# Mutating a minibinder against a STAS-like domain

The target was a STAS-like domain-containing protein from Lactobacillales.

Target sequence: MVIIDVKKEIDFVNNNDSGLELNKTIKSFFDKGQRVIVSFNGITEVSSSFVNSAFIELLNDYSFSYIRENLGFKNSNKQINELIKNRFTFEISNVHSY

Starting minibinder: NEEEEIEEEIKRLKKKLKKLARILVYFWFRGMANGGEEDEELSEEEEEELESAYQEYERVRREAERLLRQ

All structures and outcomes here came from computational prediction, and none was measured in a lab.

## The aromatic residues of the first helix

The first mutant changed the binder's tryptophan 28 to lysine, phenylalanine 29 to threonine and glutamate 38 to leucine, and it ranked far worse than the start. Trp28 had lain against the target's Phe64, Ile67, Arg68, Leu71, Phe73, Ile84 and Phe88, hydrogen bonding to the backbone of Arg68 and Leu71. Lysine only grazed target Gly72 and Phe73. Phe29 had met the target's Phe73, Asn81, Ile84 and Lys85, of which threonine kept only Phe73. The salt bridge from position 38 to target Arg35 vanished, and the binder shifted. Removing large rings from so hydrophobic a patch was probably the main cost.

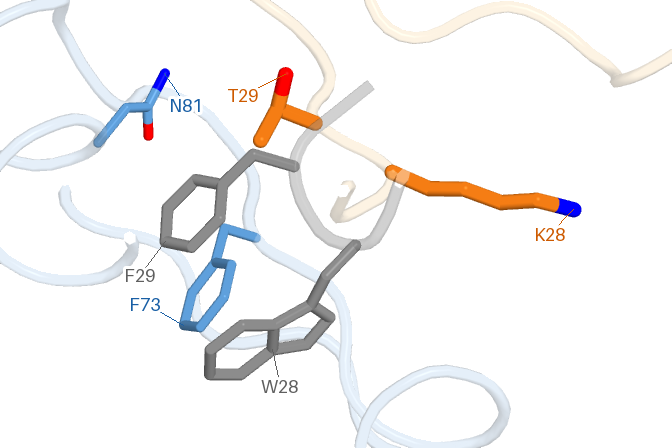
Tryptophan 28 to lysine and phenylalanine 29 to threonine near target Phe73 and Asn81, with the old binder overlaid on the new pose, old side chains gray, new ones orange and target residues blue. In every panel, a dashed line is a polar contact in that particular model; the discussion ignores those that don't recur across predictions.

## Around the target's Ser93

Leucine 17 to phenylalanine, lysine 18 to arginine and glutamate 38 to aspartate together gave a large predicted loss. Phe17 reached the target's Ser93, Asn94 and Val95, and Arg18 met Ser93, where the old side chains had made only faint contact. However, the shorter Asp38 lost the salt bridge, and the binder's Ala21, Trp28 and Glu65 lost target Thr89, Ile84 and Val95, respectively.

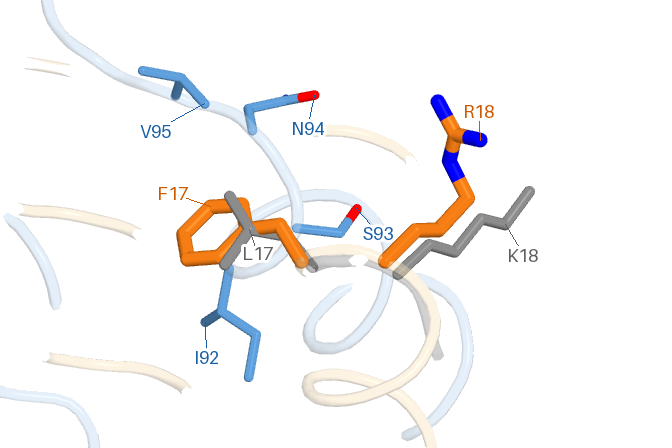
Leucine 17 to phenylalanine and lysine 18 to arginine beside target Ile92, Ser93, Asn94 and Val95.

Pairing leucine 17 to phenylalanine with leucine 50 to glutamate also ranked far worse. On the second helix, Glu50 turned a packing contact with target Arg68 into a salt bridge. Phe17 sat as before, and Ala21, Trp28 and Glu65 lost the same partners. That repetition suggested that the bulky ring gained its own contacts by displacing others.

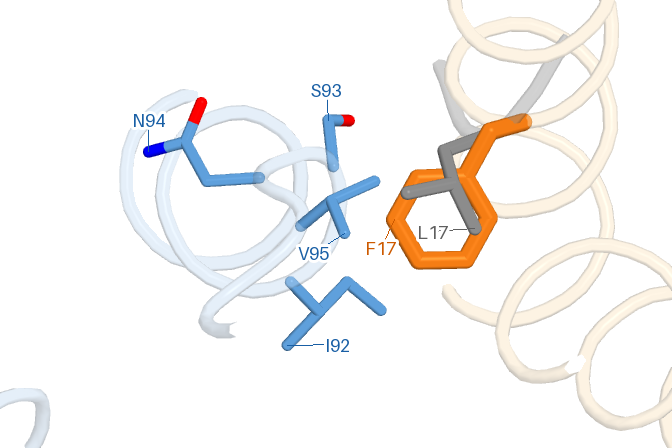
Leucine 17 to phenylalanine beside target Ile92, Ser93, Asn94 and Val95.

## The middle of the first helix

The mutant combining arginine 22 to histidine, phenylalanine 29 to isoleucine and glutamate 38 to isoleucine ranked worse. His22 leaned more firmly on target Thr89 than arginine had. Ile29 kept the target's Phe73 and Asn81 but missed Ile84 and Lys85, and Ile38 could form no salt bridge. Hydrophobicity at position 29 apparently did not replace the reach of a ring.

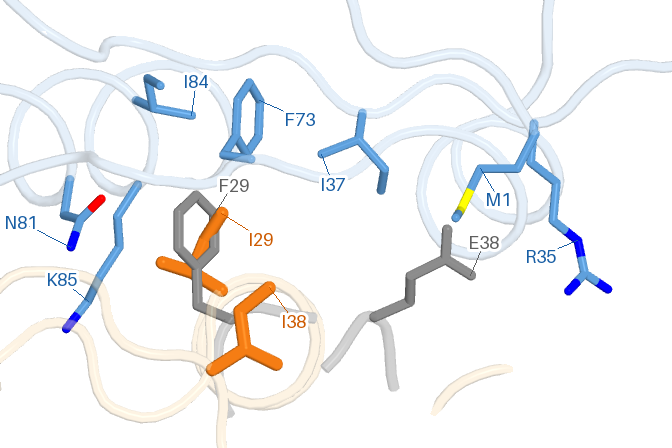
Phenylalanine 29 to isoleucine and glutamate 38 to isoleucine, with target Arg35, Phe73, Asn81, Ile84 and Lys85.

A large predicted loss followed from valine 25 to tyrosine, glutamate 38 to aspartate and glutamate 65 to glutamine. The binder could not be placed reliably, leaving no new contacts to interpret. Val25 had nestled among the target's Lys85, Phe88 and Thr89, where tyrosine may have been too big, though the Arg35 salt bridge and Glu65's contact with target Val95 were also at stake.

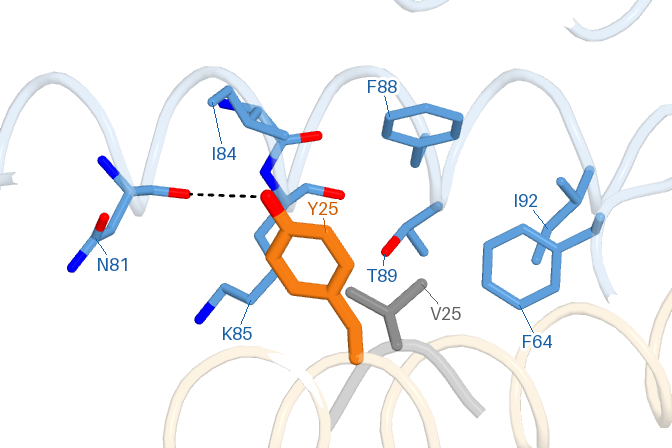
Valine 25 to tyrosine among target Phe64, Lys85, Phe88, Thr89 and Ile92.

## Both helices near the target's Val95

Changing lysine 14 to phenylalanine and leucine 50 to phenylalanine left the ranking about level, and the starting design was kept. Phe14 added target Asn94 to its Val95 contact, while Phe50 added target Phe64 to Arg68. Meanwhile, binder Trp28 lost Ile84 and binder Ala64 lost Val95, so gains and losses may have cancelled.

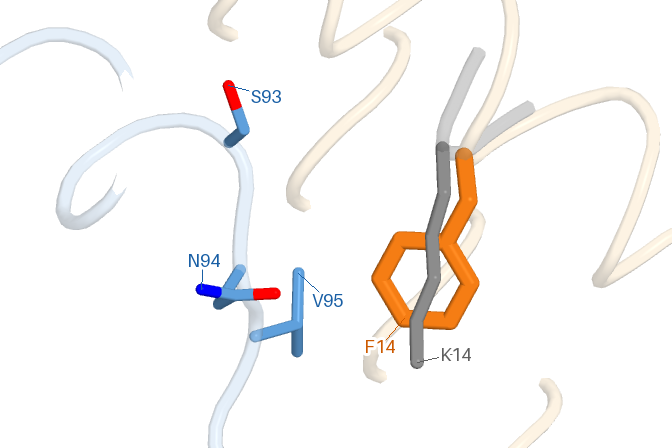
Lysine 14 to phenylalanine near target Ser93, Asn94 and Val95.

With leucine 17 to proline and tyrosine 57 to glutamate, the design ranked far worse. No trustworthy complex emerged. Proline lacks the backbone NH needed within a helix, and Tyr57 had both covered target Ile92 and hydrogen bonded to its backbone. Either mutation could have been responsible.

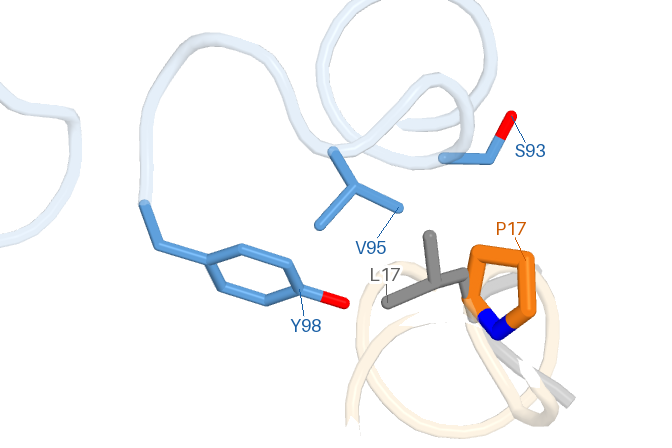
Leucine 17 to proline near target Ser93, Val95 and Tyr98.

Glutamate 5 to alanine, lysine 18 to tyrosine and alanine 64 to leucine produced a predicted gain. Tyr18 rested against the target's Thr89 and Ser93, which lysine had only brushed, and binder Arg22 also settled onto Thr89. Leu64 kept the contact with target Val95 using a larger hydrophobic side chain, while position 5 stayed clear of the target. Better coverage by Tyr18 and Leu64 was a plausible cause, though neither was tested alone. All three mutations were carried forward in the best design so far.

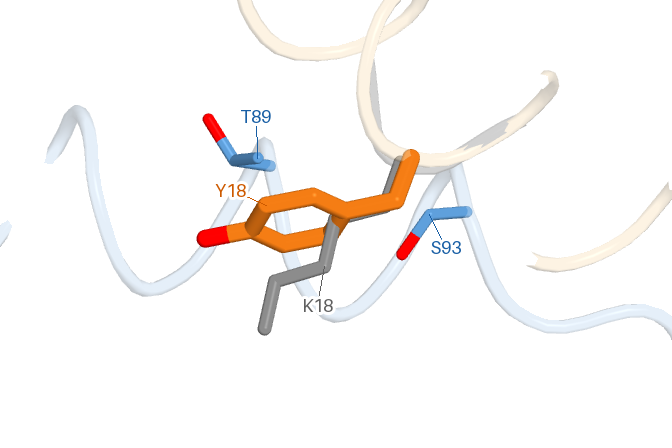
Lysine 18 to tyrosine beside target Thr89 and Ser93.

## The loop between the helices

Methionine 32 to threonine with glutamate 38 to proline made no real difference to the ranking and was not kept. Thr32 gave up methionine's contacts with target Leu71 and Gly72 for a hydrogen bond to the backbone of target Arg68. Binder Gly35 gained a backbone hydrogen bond to target Phe73, but binder Leu50 lost Arg68. Glu38 had no stable partner in the best design so far, and Pro38 found none either.

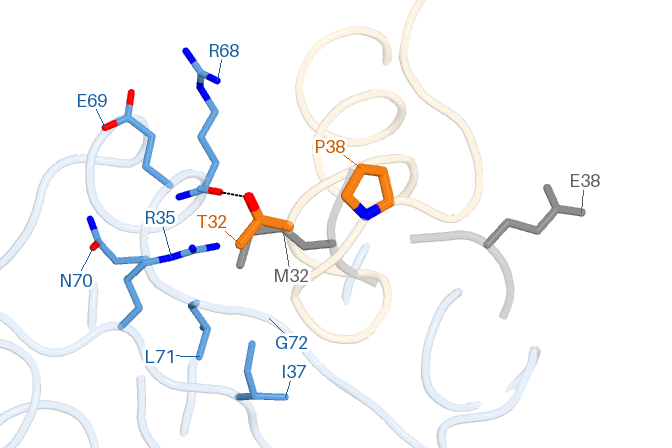
Methionine 32 to threonine and glutamate 38 to proline, with target Arg35 and the stretch from Arg68 to Gly72.

Lysine 14 to arginine with glutamate 38 to proline ranked better. Arg14 hydrogen bonded to the backbone of target Val95, where lysine no longer made lasting contact. This time Pro38 lay against the target's Arg35, Glu69, Asn70, Leu71 and Gly72, with a backbone hydrogen bond to Arg35. Binder Asp39 formed a salt bridge with target Arg68, and Met32 regained target Phe73. Proline may have stiffened the loop in a useful shape, but its lack of contact in the previous mutant suggested that this depended on Met32 or Arg14. Both mutations joined the best design so far.

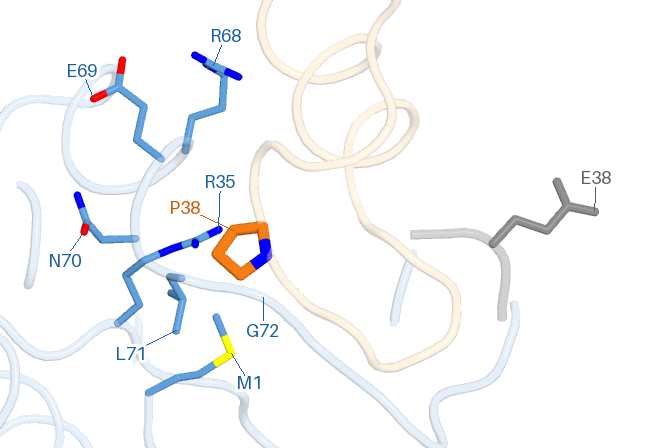
Glutamate 38 to proline near target Arg35 and Arg68 through Gly72, with the old binder overlaid on the new pose.

Isoleucine 6 to arginine, methionine 32 to threonine and glutamine 55 to alanine led to a predicted loss. Positions 6 and 55 stayed out of contact. Thr32 again bonded to the backbone of target Arg68, leaving Gly72 and Phe73, and binder Ala33 and Gly35 made backbone hydrogen bonds to Phe73. In exchange, the binder's Val25, Glu37 and Pro38 lost target Phe64, Met1 and Glu69, respectively. The new bonds seemingly did not make up for the disturbed packing.

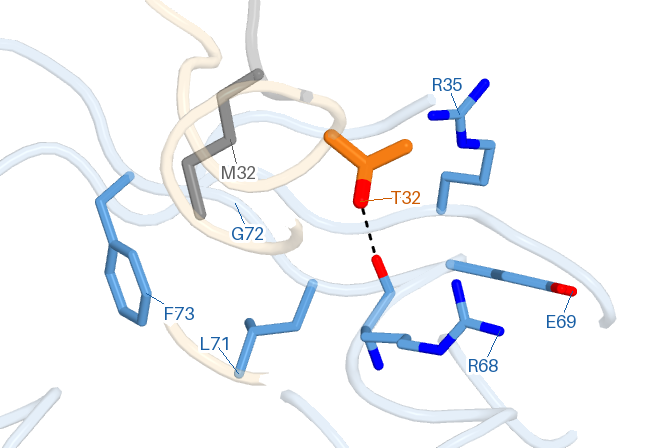
Methionine 32 to threonine near target Arg68, Glu69, Leu71, Gly72 and Phe73.

## The first helix and the loop together

The design ranked worse with arginine 22 to glutamate and glutamate 37 to glycine. Position 22 still touched target Thr89 despite its reversed charge. Glycine gave up Glu37's contacts with the target's Met1 and Ile37, and binder Met32 and Pro38 each lost some contact too, consistent with a looser loop.

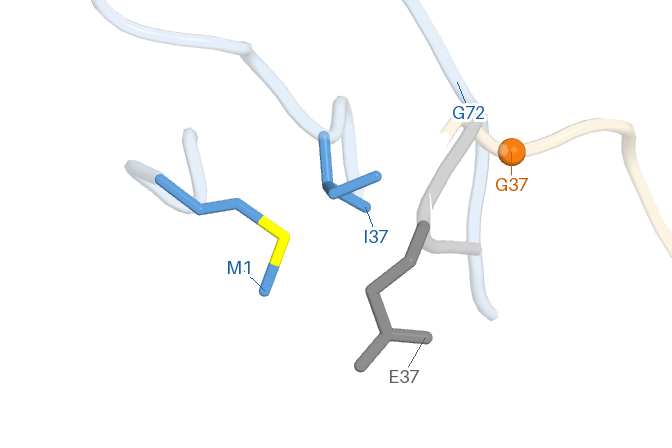
Glutamate 37 to glycine near target Met1, Ile37 and Gly72.

Two conservative mutations, leucine 24 to isoleucine and arginine 61 to lysine, brought a predicted loss. Leu24 had spanned the target's Phe64 and Ile92, whereas isoleucine, which branches closer to the backbone, reached only Phe64. Binder Val25 and Trp28 also lost target Phe64 and Ile84, respectively. Position 61 only skimmed target Val95 either way, making the shape at 24 the likelier cause.

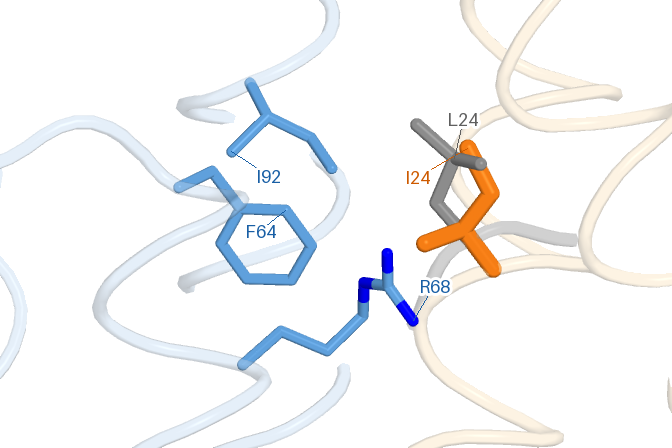
Leucine 24 to isoleucine among target Phe64, Arg68 and Ile92.

The mutant carrying arginine 14 to lysine, methionine 32 to alanine and glutamate 40 to proline ranked far worse. Lys14 lost the hydrogen bond to target Val95, and Pro40 lost glutamate's salt bridge with target Arg35. Ala32 made a backbone hydrogen bond to target Phe73, but binder Trp28 lost target Ile67 and its bond to Leu71. Rearranging the loop may have unseated the tryptophan.

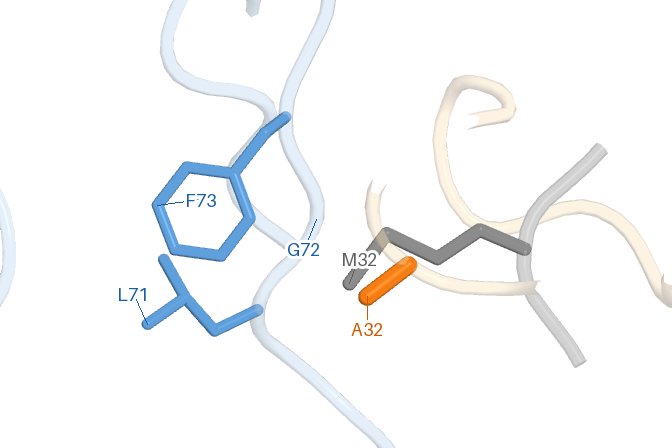
Methionine 32 to alanine near target Leu71, Gly72 and Phe73.

Leucine 20 to proline, arginine 22 to lysine and glutamate 37 to glycine amounted to a predicted loss. Lys22 kept target Thr89, while Gly37 again lost target Met1 and Ile37. Position 20 had no stable contact before or after, yet binder Tyr18 and Ala21 both left target Ser93, and Ala21 left Thr89 too, as might happen if proline distorted the helix.

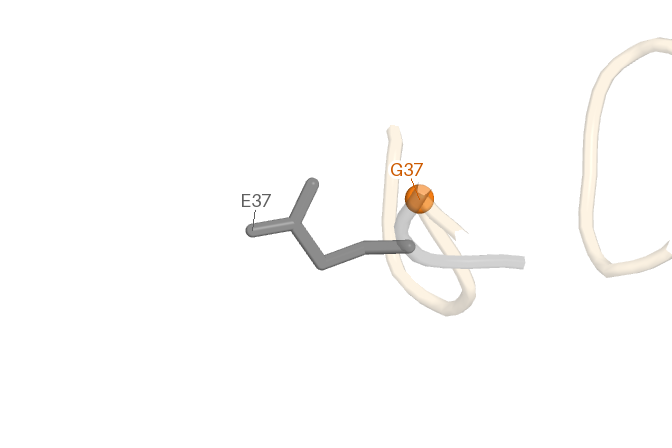
Glutamate 37 to glycine, with the old binder overlaid on the new pose and no target residue near enough to draw.

## The helical faces near the target's Phe64 and Phe88

Arginine 14 to glutamine, valine 25 to asparagine and tyrosine 54 to lysine caused a large predicted loss. Gln14 dropped the bond to target Val95. Asn25 hydrogen bonded to target Thr89 but lost Phe64 and Phe88, a poor trade in hydrophobic surroundings. Lys54 abandoned tyrosine's packing and backbone hydrogen bond with target Ser65, gaining a salt bridge to target Glu69 while sitting near the like-charged Arg68. Each mutation could have contributed.

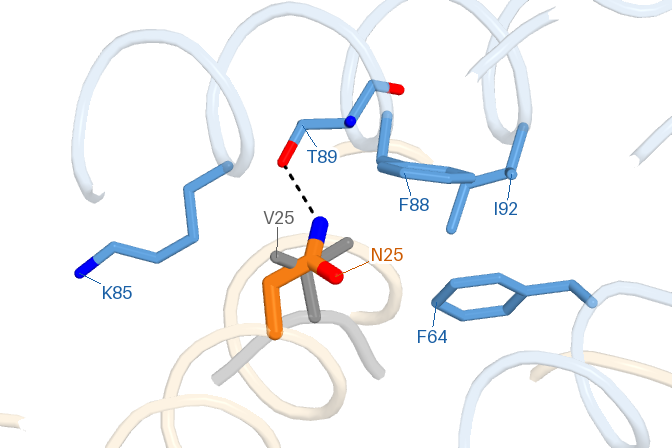
Valine 25 to asparagine among target Phe64, Lys85, Phe88, Thr89 and Ile92.

Valine 25 to glycine, phenylalanine 29 to tyrosine and leucine 68 to valine ranked far worse as well. The prediction gave no dependable placement for the binder. Glycine probably left a cavity beside target Phe88 and weakened the helix. Tyr29 added a hydroxyl to a ring that had lain against target Phe73 and Ile84, and Val68 shortened a side chain that had reached target Val95 and Ser97.

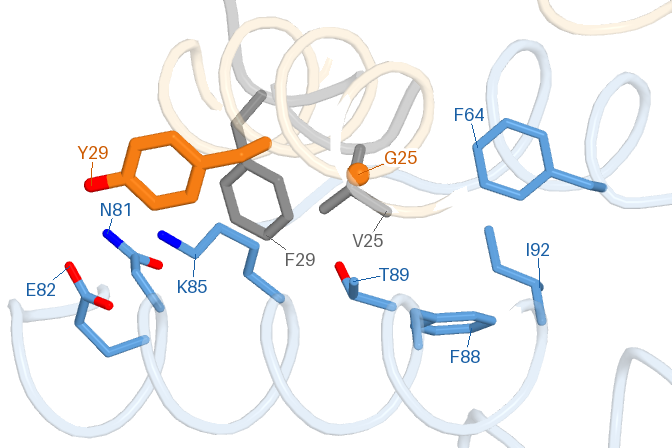
Phenylalanine 29 to tyrosine and valine 25 to glycine near target Phe64, Asn81, Lys85, Phe88 and Thr89.

## What the predictions favor for this target

The best design overall carried glutamate 5 to alanine, lysine 14 to arginine, lysine 18 to tyrosine, glutamate 38 to proline and alanine 64 to leucine. It ranked far better than the start, with a confidently predicted interface.

Final sequence: NEEEAIEEEIKRLRKKLYKLARILVYFWFRGMANGGEPDEELSEEEEEELESAYQEYERVRRELERLLRQ

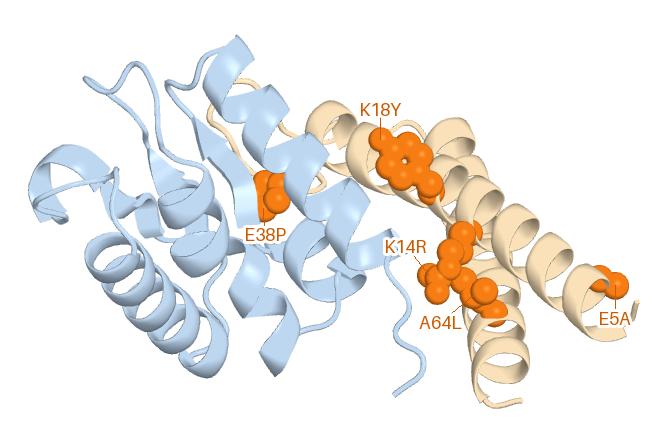
The final complex, with the target pale blue, the binder pale orange and side chains that differ from the start as orange spheres.

The predictions favored a closely fitted hydrophobic center: binder Trp28 and Phe29 over the patch around target Phe73 and Ile84, compact Val25 against Phe88, and Leu24 spanning Phe64 and Ile92. Around it, they favored an aromatic residue at binder position 18 over target Thr89 and Ser93, leucine at 64 against target Val95, and Arg14, Tyr54 and Tyr57 bonding to the target's backbone. The preferred loop combined Met32, Glu37 and Pro38 with acidic residues at 39 and 40, facing target Arg68 and Arg35.

Because mutations came in groups, these preferences remained inferences. The predictions argued against smaller or polar replacements in the center, extra bulk at binder positions 17 and 25, proline within the first helix and glycine at 37. New hydrogen bonds and salt bridges generally did not help when existing packing was lost along the way.